# Fitting a nanobody to an Actinomycetota protein

The starting design is a nanobody that rests its CDR3 loop against a helix and neighboring strand of an unannotated Actinomycetota protein, with support from CDR1 and CDR2.

Target: MGQTAGMDRSNPSLGCTYFNQLSYRYVAGDADAILELDVTDDLRGPNGGVHAGITSVLADVAGAMAIAARTERGGATSSVSVHCLAPAKVGPLRATANMLRASKNSAIADVQVTDVGNDGRLVAVAHITCGLFAAS

Starting nanobody: QVQLQESGGGLVQPGGSLRLSCAASGSTFIFDFMGWYRQDPGKGRELVALIDIGGGTNYAGSVKGRFTISRDNAKNTVYLEMSSLKPEDTAVYYCNAFTFPSPSLFGLFWGQGTQVTVSS

In silico complex, binder last:
């Protein structure tokens, strides 16, 4: 446990306790990255829809994965712009991400979030901008 | 500092089997996805197999039914069991790992590659 200050080595997901419960599923397809997230009741806000913060984290992760796949580099998100278009009710939520552009040390991805269990309804659109670390 | 080291490549006859391993060292990050890619000379890397935290897998169509990916989180290691190998599987195989150590950070790590050659 001494090596896991701020991160738990026995938990392979995230070091952040608020997001440890999120289990992203990779989906093969024609985008740079497609991730799905099952909707559980603990993700819902007072109106019964998935909290916009959860949708935003899903978009950020999918965008980052798309950028990583295209650039083969890790990085850090510098901005997250999310427009919530409709309540996300049923799930799974599917984030479909494509890198739009990369510069020397930055990149931007487009992400569309659909509610698969609600006829694929578009529930959010996002742009994710990342700074890129040096290639390893 | 994170290092990924592949092992298990080599020369094998068609129809043969190999087991690739990739061990991560120096990591304080939890890997959300681990996978295997391969690369022919003069081409980009193509995904062979990917495994997520929960054990969910994805395979390229050309390897489904012949290759099996697995991971051992206690050893921070990913494996690729390759069977019924064909000359078309000849490539350099790269291990990678992708992680979100926090919501705003992502890490992508690559191994150095291991050669698999399938020839009679």
């Amino acid at each position: 446990m001494g090596q896991t200050a701020g991160m738990d080595r026995s938990n392979p997901s995230l070091g952040c306790t608020y997001f440890n419960q999120l289990s992203y599923r990779y989906v093969a397809g024609d985008a740079d990255a497609i991730l799905e997230l099952d909707v559980t009741d603990d993700l819902r806000g007072p109106n019964g829809g998935v909290h916009a913060g959860i949708t935003s984290v899903l978009a950020d992760v999918a965008g980052a994965m798309a950028i990583a796949a295209r650039t083969e580099r890790g990085g850090a998100t510098s901005s997250v712009s999310v427009h919530c278009l409709a309540p996300a009710k049923v799930g799974p939520l599917r984030a479909t991400a494509n890198m739009l552009r990369a510069s020397k040390n930055s990149a931007i991805a487009d992400v569309q979030v659909t509610d698969v269990g609600n006829d694929g309804r578009l529930v959010a659109v996002a742009h994710i901008t990342c700074g890129l670390f040096a290639a390893s | 500092q994170v290092q990924l080291q592949e092992s298990g490549g080599g020369l094998v006859q068609p129809g043969g089997s190999l087991r690739l391993s990739c061990a991560a060292s120096g990591s304080t990050f939890i890997f959300d996805f681990m996978g295997w890619y391969r690369q022919d000379p003069g081409k980009g890397r193509e995904l062979v197999a990917l495994i997520d935290i929960g054990g969910g897998t994805n395979y390229a169509g050309s390897v489904k039914g012949r290759f099996t990916i697995s991971r051992d989180n206690a050893k921070n290691t990913v494996y690729l069991e390759m069977s019924s190998l064909k000359p078309e599987d000849t490539a350099v195989y790269y291990c990678n790992a992708f992680t979100f150590p926090s919501p705003s950070l992502f890490g992508l790590f690559w191994g150095q590659g291991t050669q698999v050659t399938v020839s009679s």

Numbering is sequential along each chain, without an antibody scheme. In CDR3, Phe98, Phe100 and Phe106 cover the target helix around Val61, Ala64, Met65 and Ala68. Binder Ser104 and Phe106 form backbone hydrogen bonds with target Thr77 and Gly75, respectively. Phe33 in CDR1 meets target Leu35 and Met65, while Leu50 and Asn58 in CDR2 lie against target Tyr26.

All structures here are computed models, and all outcomes are predictions rather than measurements. Each variant is built on and compared with the reference, the best design so far.

## CDR2 and the target strands

Q: What does Asn58Ala in CDR2 do?

A: Computed binding stays about level. Alanine loses the hydrogen bond to the backbone of target Tyr26 but still touches that residue in a shifted pose, so the bond appears dispensable.

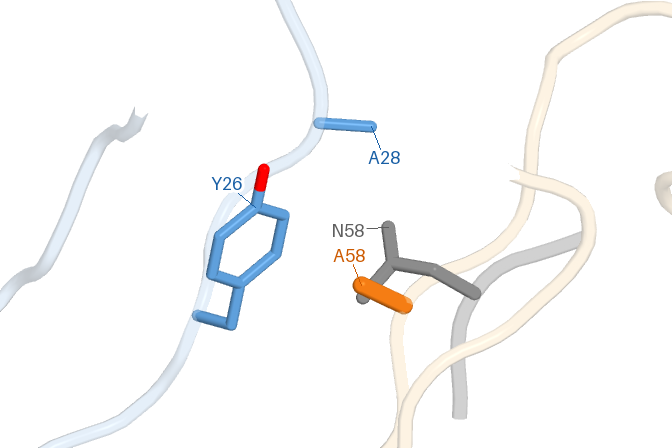
Asn58Ala near target Tyr26 and Ala28, with the old side chain gray, the new one orange and target residues blue. In every panel, a dashed line is a polar contact in that particular model; the text follows the consensus of the predictions, so the two can differ.

Q: How does Phe33Leu in CDR1 fare with Asn58Met?

A: The pair is predicted to bind worse. No reliable pose emerges, so the fate of the contacts with target Leu35, Met65 and Tyr26 is unknown, and neither replacement can be singled out.

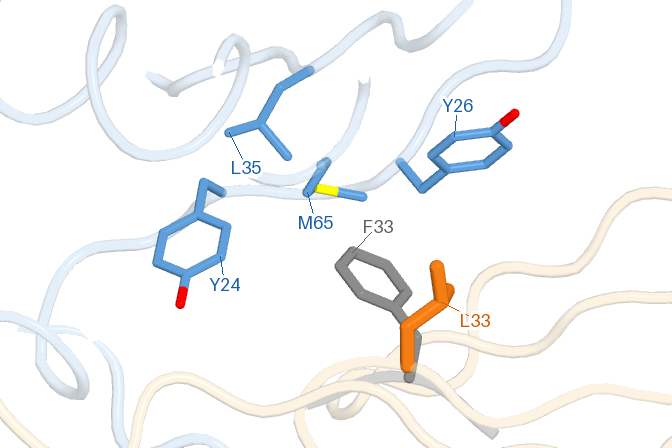
Phe33Leu with target Tyr24, Tyr26, Leu35 and Met65.

Q: What if Asn58Ala accompanies Gly107Leu in CDR3?

A: Computed binding goes up, and this becomes the reference. Gly107 only grazes target Gly74, whereas leucine reaches target Phe133. The pose shifts, Ala58 adds contact with target Val27, and binder Arg45 forms a salt bridge with target Glu72. Since Asn58Ala alone is neutral, the new nonpolar side chain at 107 is the likely source of the gain.

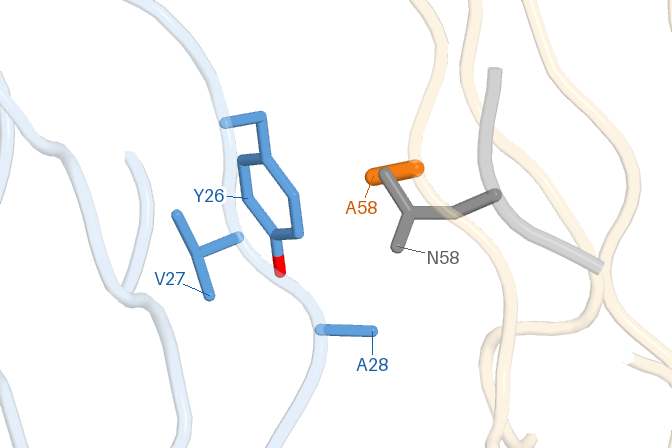
Asn58Ala with target Tyr26, Val27 and Ala28.

Q: What follows from Gly56Arg in CDR2?

A: The prediction hardly moves. Glycine has no lasting contact, while arginine hydrogen-bonds to the backbone of target Tyr24 and leans on target Arg25. Repulsion between the positive charges may cancel the benefit.

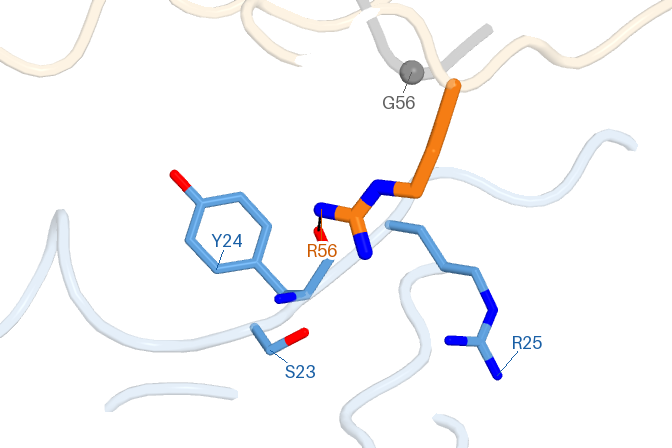
Gly56Arg with target Ser23, Tyr24 and Arg25.

## CDR3 and its supporting loops

Q: How does Ser104Leu in CDR3 compare?

A: Predicted binding is essentially unchanged, so serine stays. The backbone bond to target Thr77 survives, and leucine's added side-chain contact with that residue brings no evident advantage.

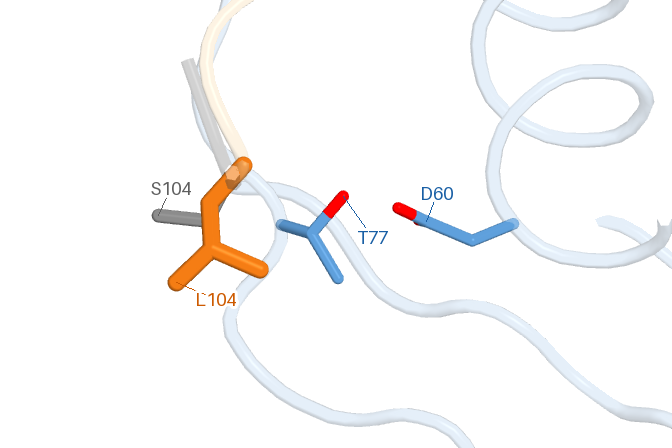
Ser104Leu with target Asp60 and Thr77.

Q: What comes of Ile53Asp in CDR2 with Leu105Ile in CDR3?

A: The calculation favors the pair, and both enter the reference. Position 53 stays peripheral, brushing target Arg9 instead of Asn11 and Ser13. Either side chain at 105 meets target Phe133, and binder Phe106 loses contact with target Ala76. These contacts do not explain the gain.

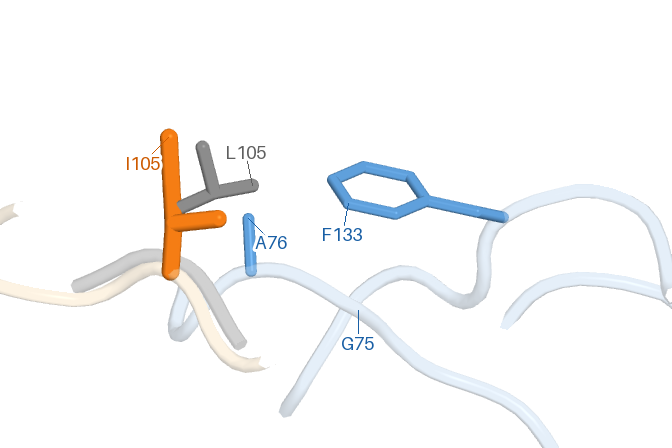
Leu105Ile with target Gly75, Ala76 and Phe133.

Q: What about Ala58Met in CDR2 with Pro101Thr in CDR3?

A: Computed binding goes down. Methionine extends beyond target Tyr26 and Val27 to Ala28, but position 101 loses its backbone bond to target Gly15. Proline's rigid ring may help shape the loop, though either replacement could be responsible.

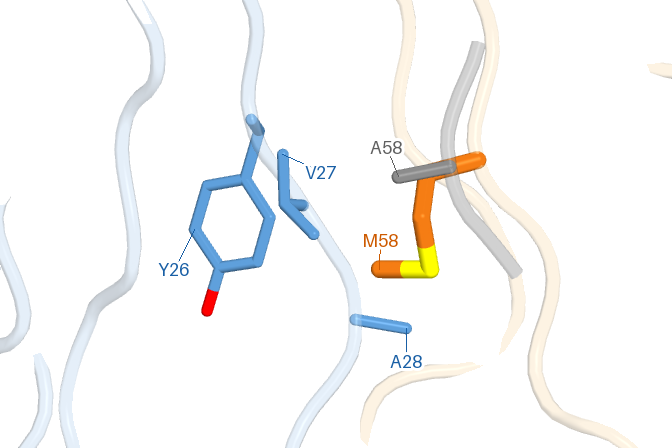
Ala58Met with target Tyr26, Val27 and Ala28.

Q: How do Ile30Tyr in CDR1 and Phe106Tyr in CDR3 fare?

A: Together they are computed to be unfavorable. Position 30 only skims the target before and after. Tyr106 keeps phenylalanine's contacts and adds a hydrogen bond to the backbone of target Arg73. Burying a hydroxyl may cost more than that bond returns, but its effect is not isolated.

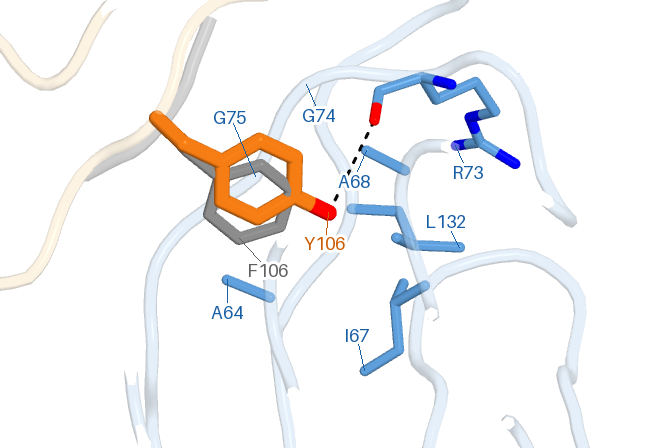
Phe106Tyr with target Ala64, Ala68, Arg73, Gly74 and Gly75.

Q: What happens with Phe29Tyr in CDR1 and Leu50Ile in CDR2?

A: The calculation shows no clear preference, and neither is kept. Position 29 loosens its contact with target Leu14, while isoleucine, similar to leucine in size and chemistry, still rests on target Tyr26.

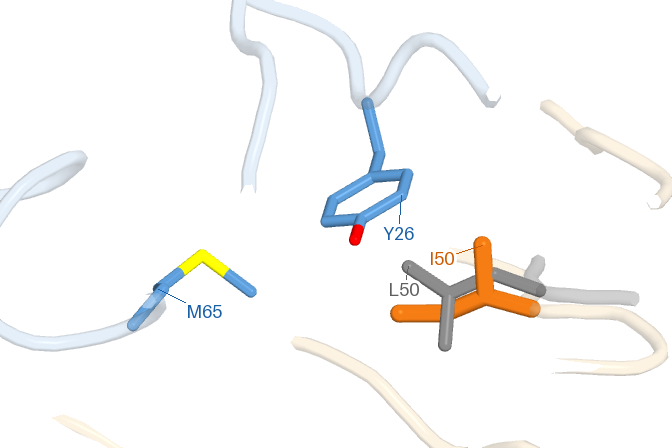
Leu50Ile with target Tyr26 and Met65.

Q: And Asp52Gly in CDR2 with Ser104Asp in CDR3?

A: This variant is predicted to bind worse. Position 52 loses a faint contact with target Tyr24, while Asp104 retains the backbone bond to target Thr77. The contacts say little; glycine's flexibility or a charge at the strand edge could contribute.

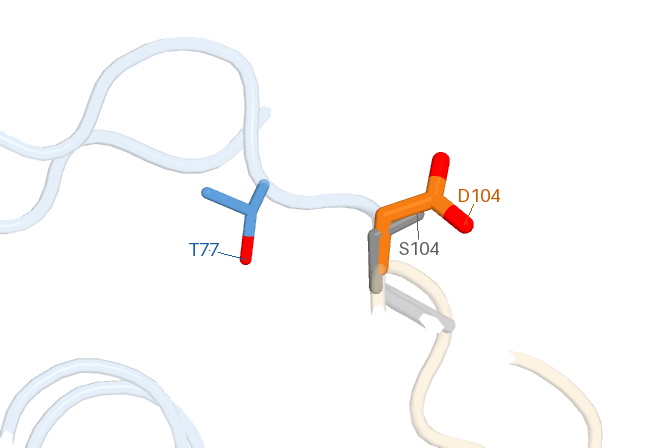
Ser104Asp beside target Thr77.

## Around target Tyr24 and the helix face

Q: What does Gly54Arg in CDR2 do?

A: It is predicted to bind better and becomes the reference. Where glycine makes no stable contact, arginine lies against target Tyr24 and hydrogen-bonds to it and to the backbone of target Leu22. Binder Asp32 and Phe100 also gain contacts with target Leu14. Together these apparently outweigh the nearby positive charge of target Arg9.

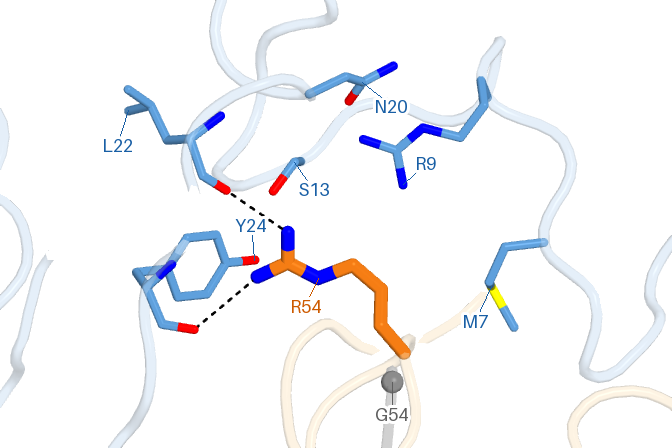
Gly54Arg with target Arg9, Asn20, Leu22 and Tyr24.

Q: How does CDR3 respond to Phe100Trp with Phe106Tyr?

A: The calculation disfavors this pair. In a shifted pose, Trp100 keeps target Val61 and gains Met65, but loses Leu14, Ala64 and the backbone bond to Gly15. Tyr106 preserves the old contacts. The larger ring at 100 may fit poorly, although the hydroxyl at 106 could also matter.

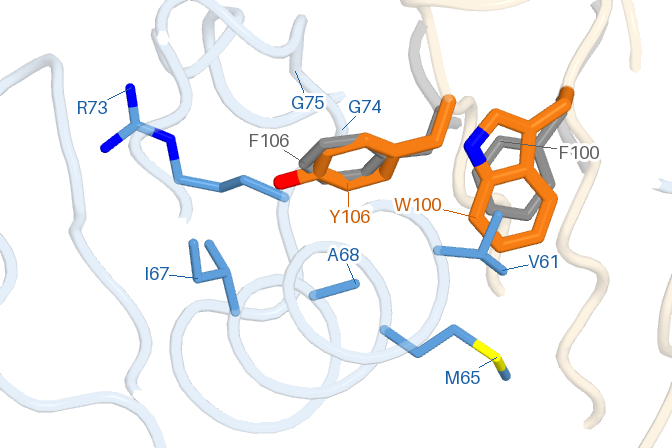
Phe106Tyr and Phe100Trp with target Val61, Met65, Ala68 and Gly75.

Q: What is the effect of Asp53Ser in CDR2?

A: Computed binding holds steady, and aspartate stays. Only a glancing contact with target Tyr24 disappears at this position, suggesting that its negative charge is not essential.

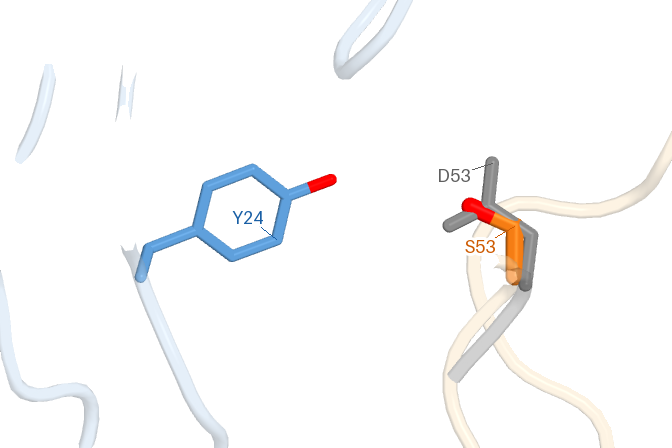
Asp53Ser beside target Tyr24.

Q: What if Gly56Arg is combined with Phe98Leu in CDR3?

A: Predicted binding is about the same, and neither is adopted. The pose shifts, with Arg56 hydrogen-bonding to target Ser23 and Tyr24, again beside positive Arg25. The smaller Leu98 keeps target Met65 but loses Ala68. Gains and losses may balance.

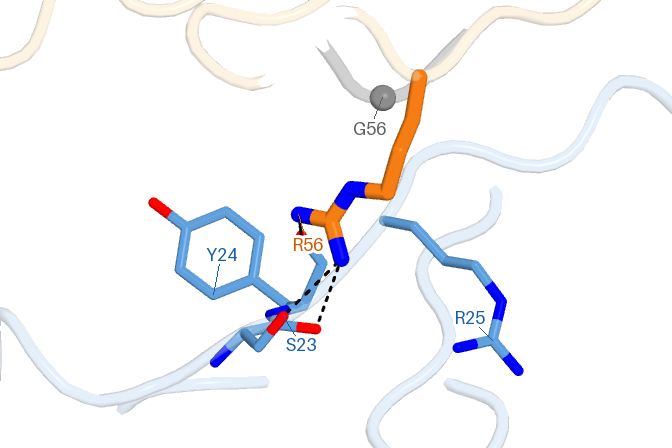
Gly56Arg with target Ser23, Tyr24 and Arg25.

## The loop around target Leu14

Q: How does Asp32Asn in CDR1 fare with Gly56Arg?

A: Computed binding falls. Position 32 exchanges its hydrogen bond to the backbone of target Leu14 for contact with target Phe19. Arg56 bonds to target Ser23 and Tyr24, but binder Arg54 loses its bond to target Leu22 and its packing against Tyr24. Disturbing this network may explain the decline, with neither replacement clearly to blame.

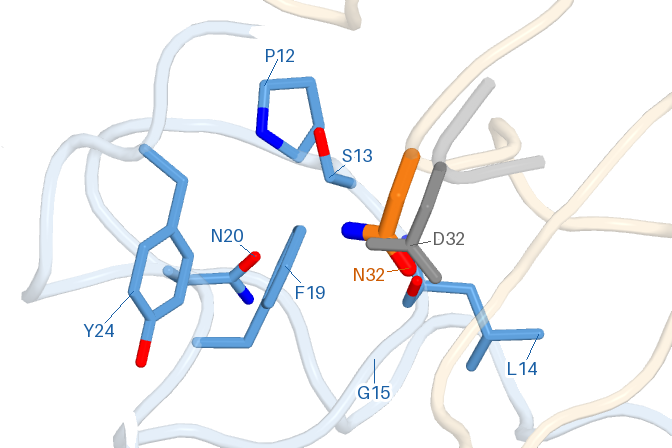
Asp32Asn with target Ser13, Leu14, Gly15 and Phe19.

Q: What about Asp32Trp alone?

A: The calculation rates it about equal, so aspartate remains. Tryptophan spreads from target Ser13 and Leu14 across Tyr24 and Leu35 to Val61 and Met65. Losing aspartate's hydrogen bond, along with binder Arg54's packing against target Tyr24, may offset that broad coverage.

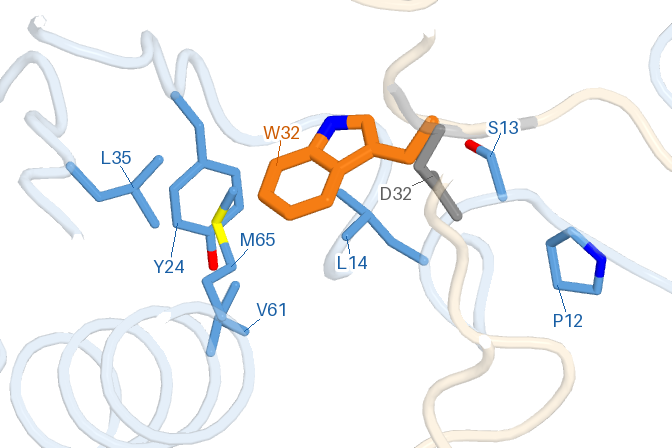
Asp32Trp with target Leu14, Tyr24, Leu35, Val61 and Met65.

Q: What results from Leu50Gln in CDR2 with Phe100Val in CDR3?

A: This variant is predicted to bind far worse. Gln50 still meets target Tyr26, but Val100 scarcely reaches target Leu14 and loses Val61, Ala64 and the backbone bond to Gly15. Valine seems too short to bridge loop and helix, though the more polar residue at 50 may share the cost.

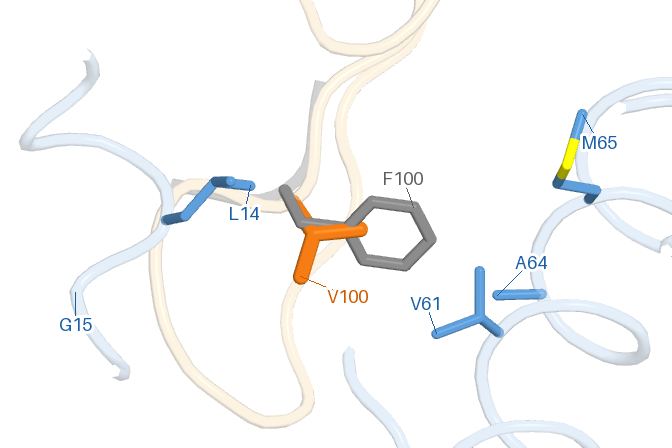
Phe100Val with target Leu14, Gly15, Val61 and Ala64.

## The whole interface

The best design overall carries Ile53Asp, Gly54Arg, Asn58Ala, Leu105Ile and Gly107Leu. It is predicted to bind far better than the start, with a confidently modeled interface.

Final nanobody: QVQLQESGGGLVQPGGSLRLSCAASGSTFIFDFMGWYRQDPGKGRELVALIDDRGGTAYAGSVKGRFTISRDNAKNTVYLEMSSLKPEDTAVYYCNAFTFPSPSIFLLFWGQGTQVTVSS

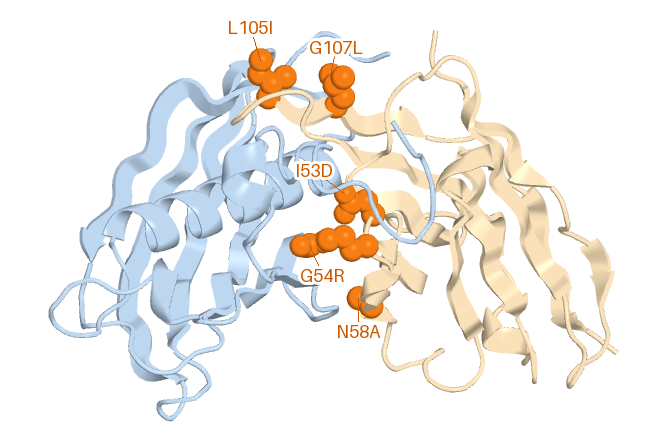
The final complex, with the target pale blue, the binder pale orange and side chains that differ from the start as orange spheres.

The predictions favor a largely nonpolar CDR3. Phe100 bridges target Leu14 and the helix, Phe106 sits between helix and strand, and aliphatic side chains at 105 and 107 meet target Phe133. Backbone bonds from 104 and 106 hold the strand edge, with serine or leucine acceptable at 104.

In CDR2, they favor arginine at 54 reaching target Leu22 and Tyr24. Beside target Tyr26, leucine or isoleucine suits binder position 50, and alanine suffices at 58.

The calculations disfavor variants that replace binder Phe33, Phe100, Pro101 or Phe106, or that introduce Asn32, Gln50, Gly52, Met58 or Asp104, although each caution comes from paired replacements. Extra contacts alone, as with Trp32 or Arg56, do not ensure better predicted binding.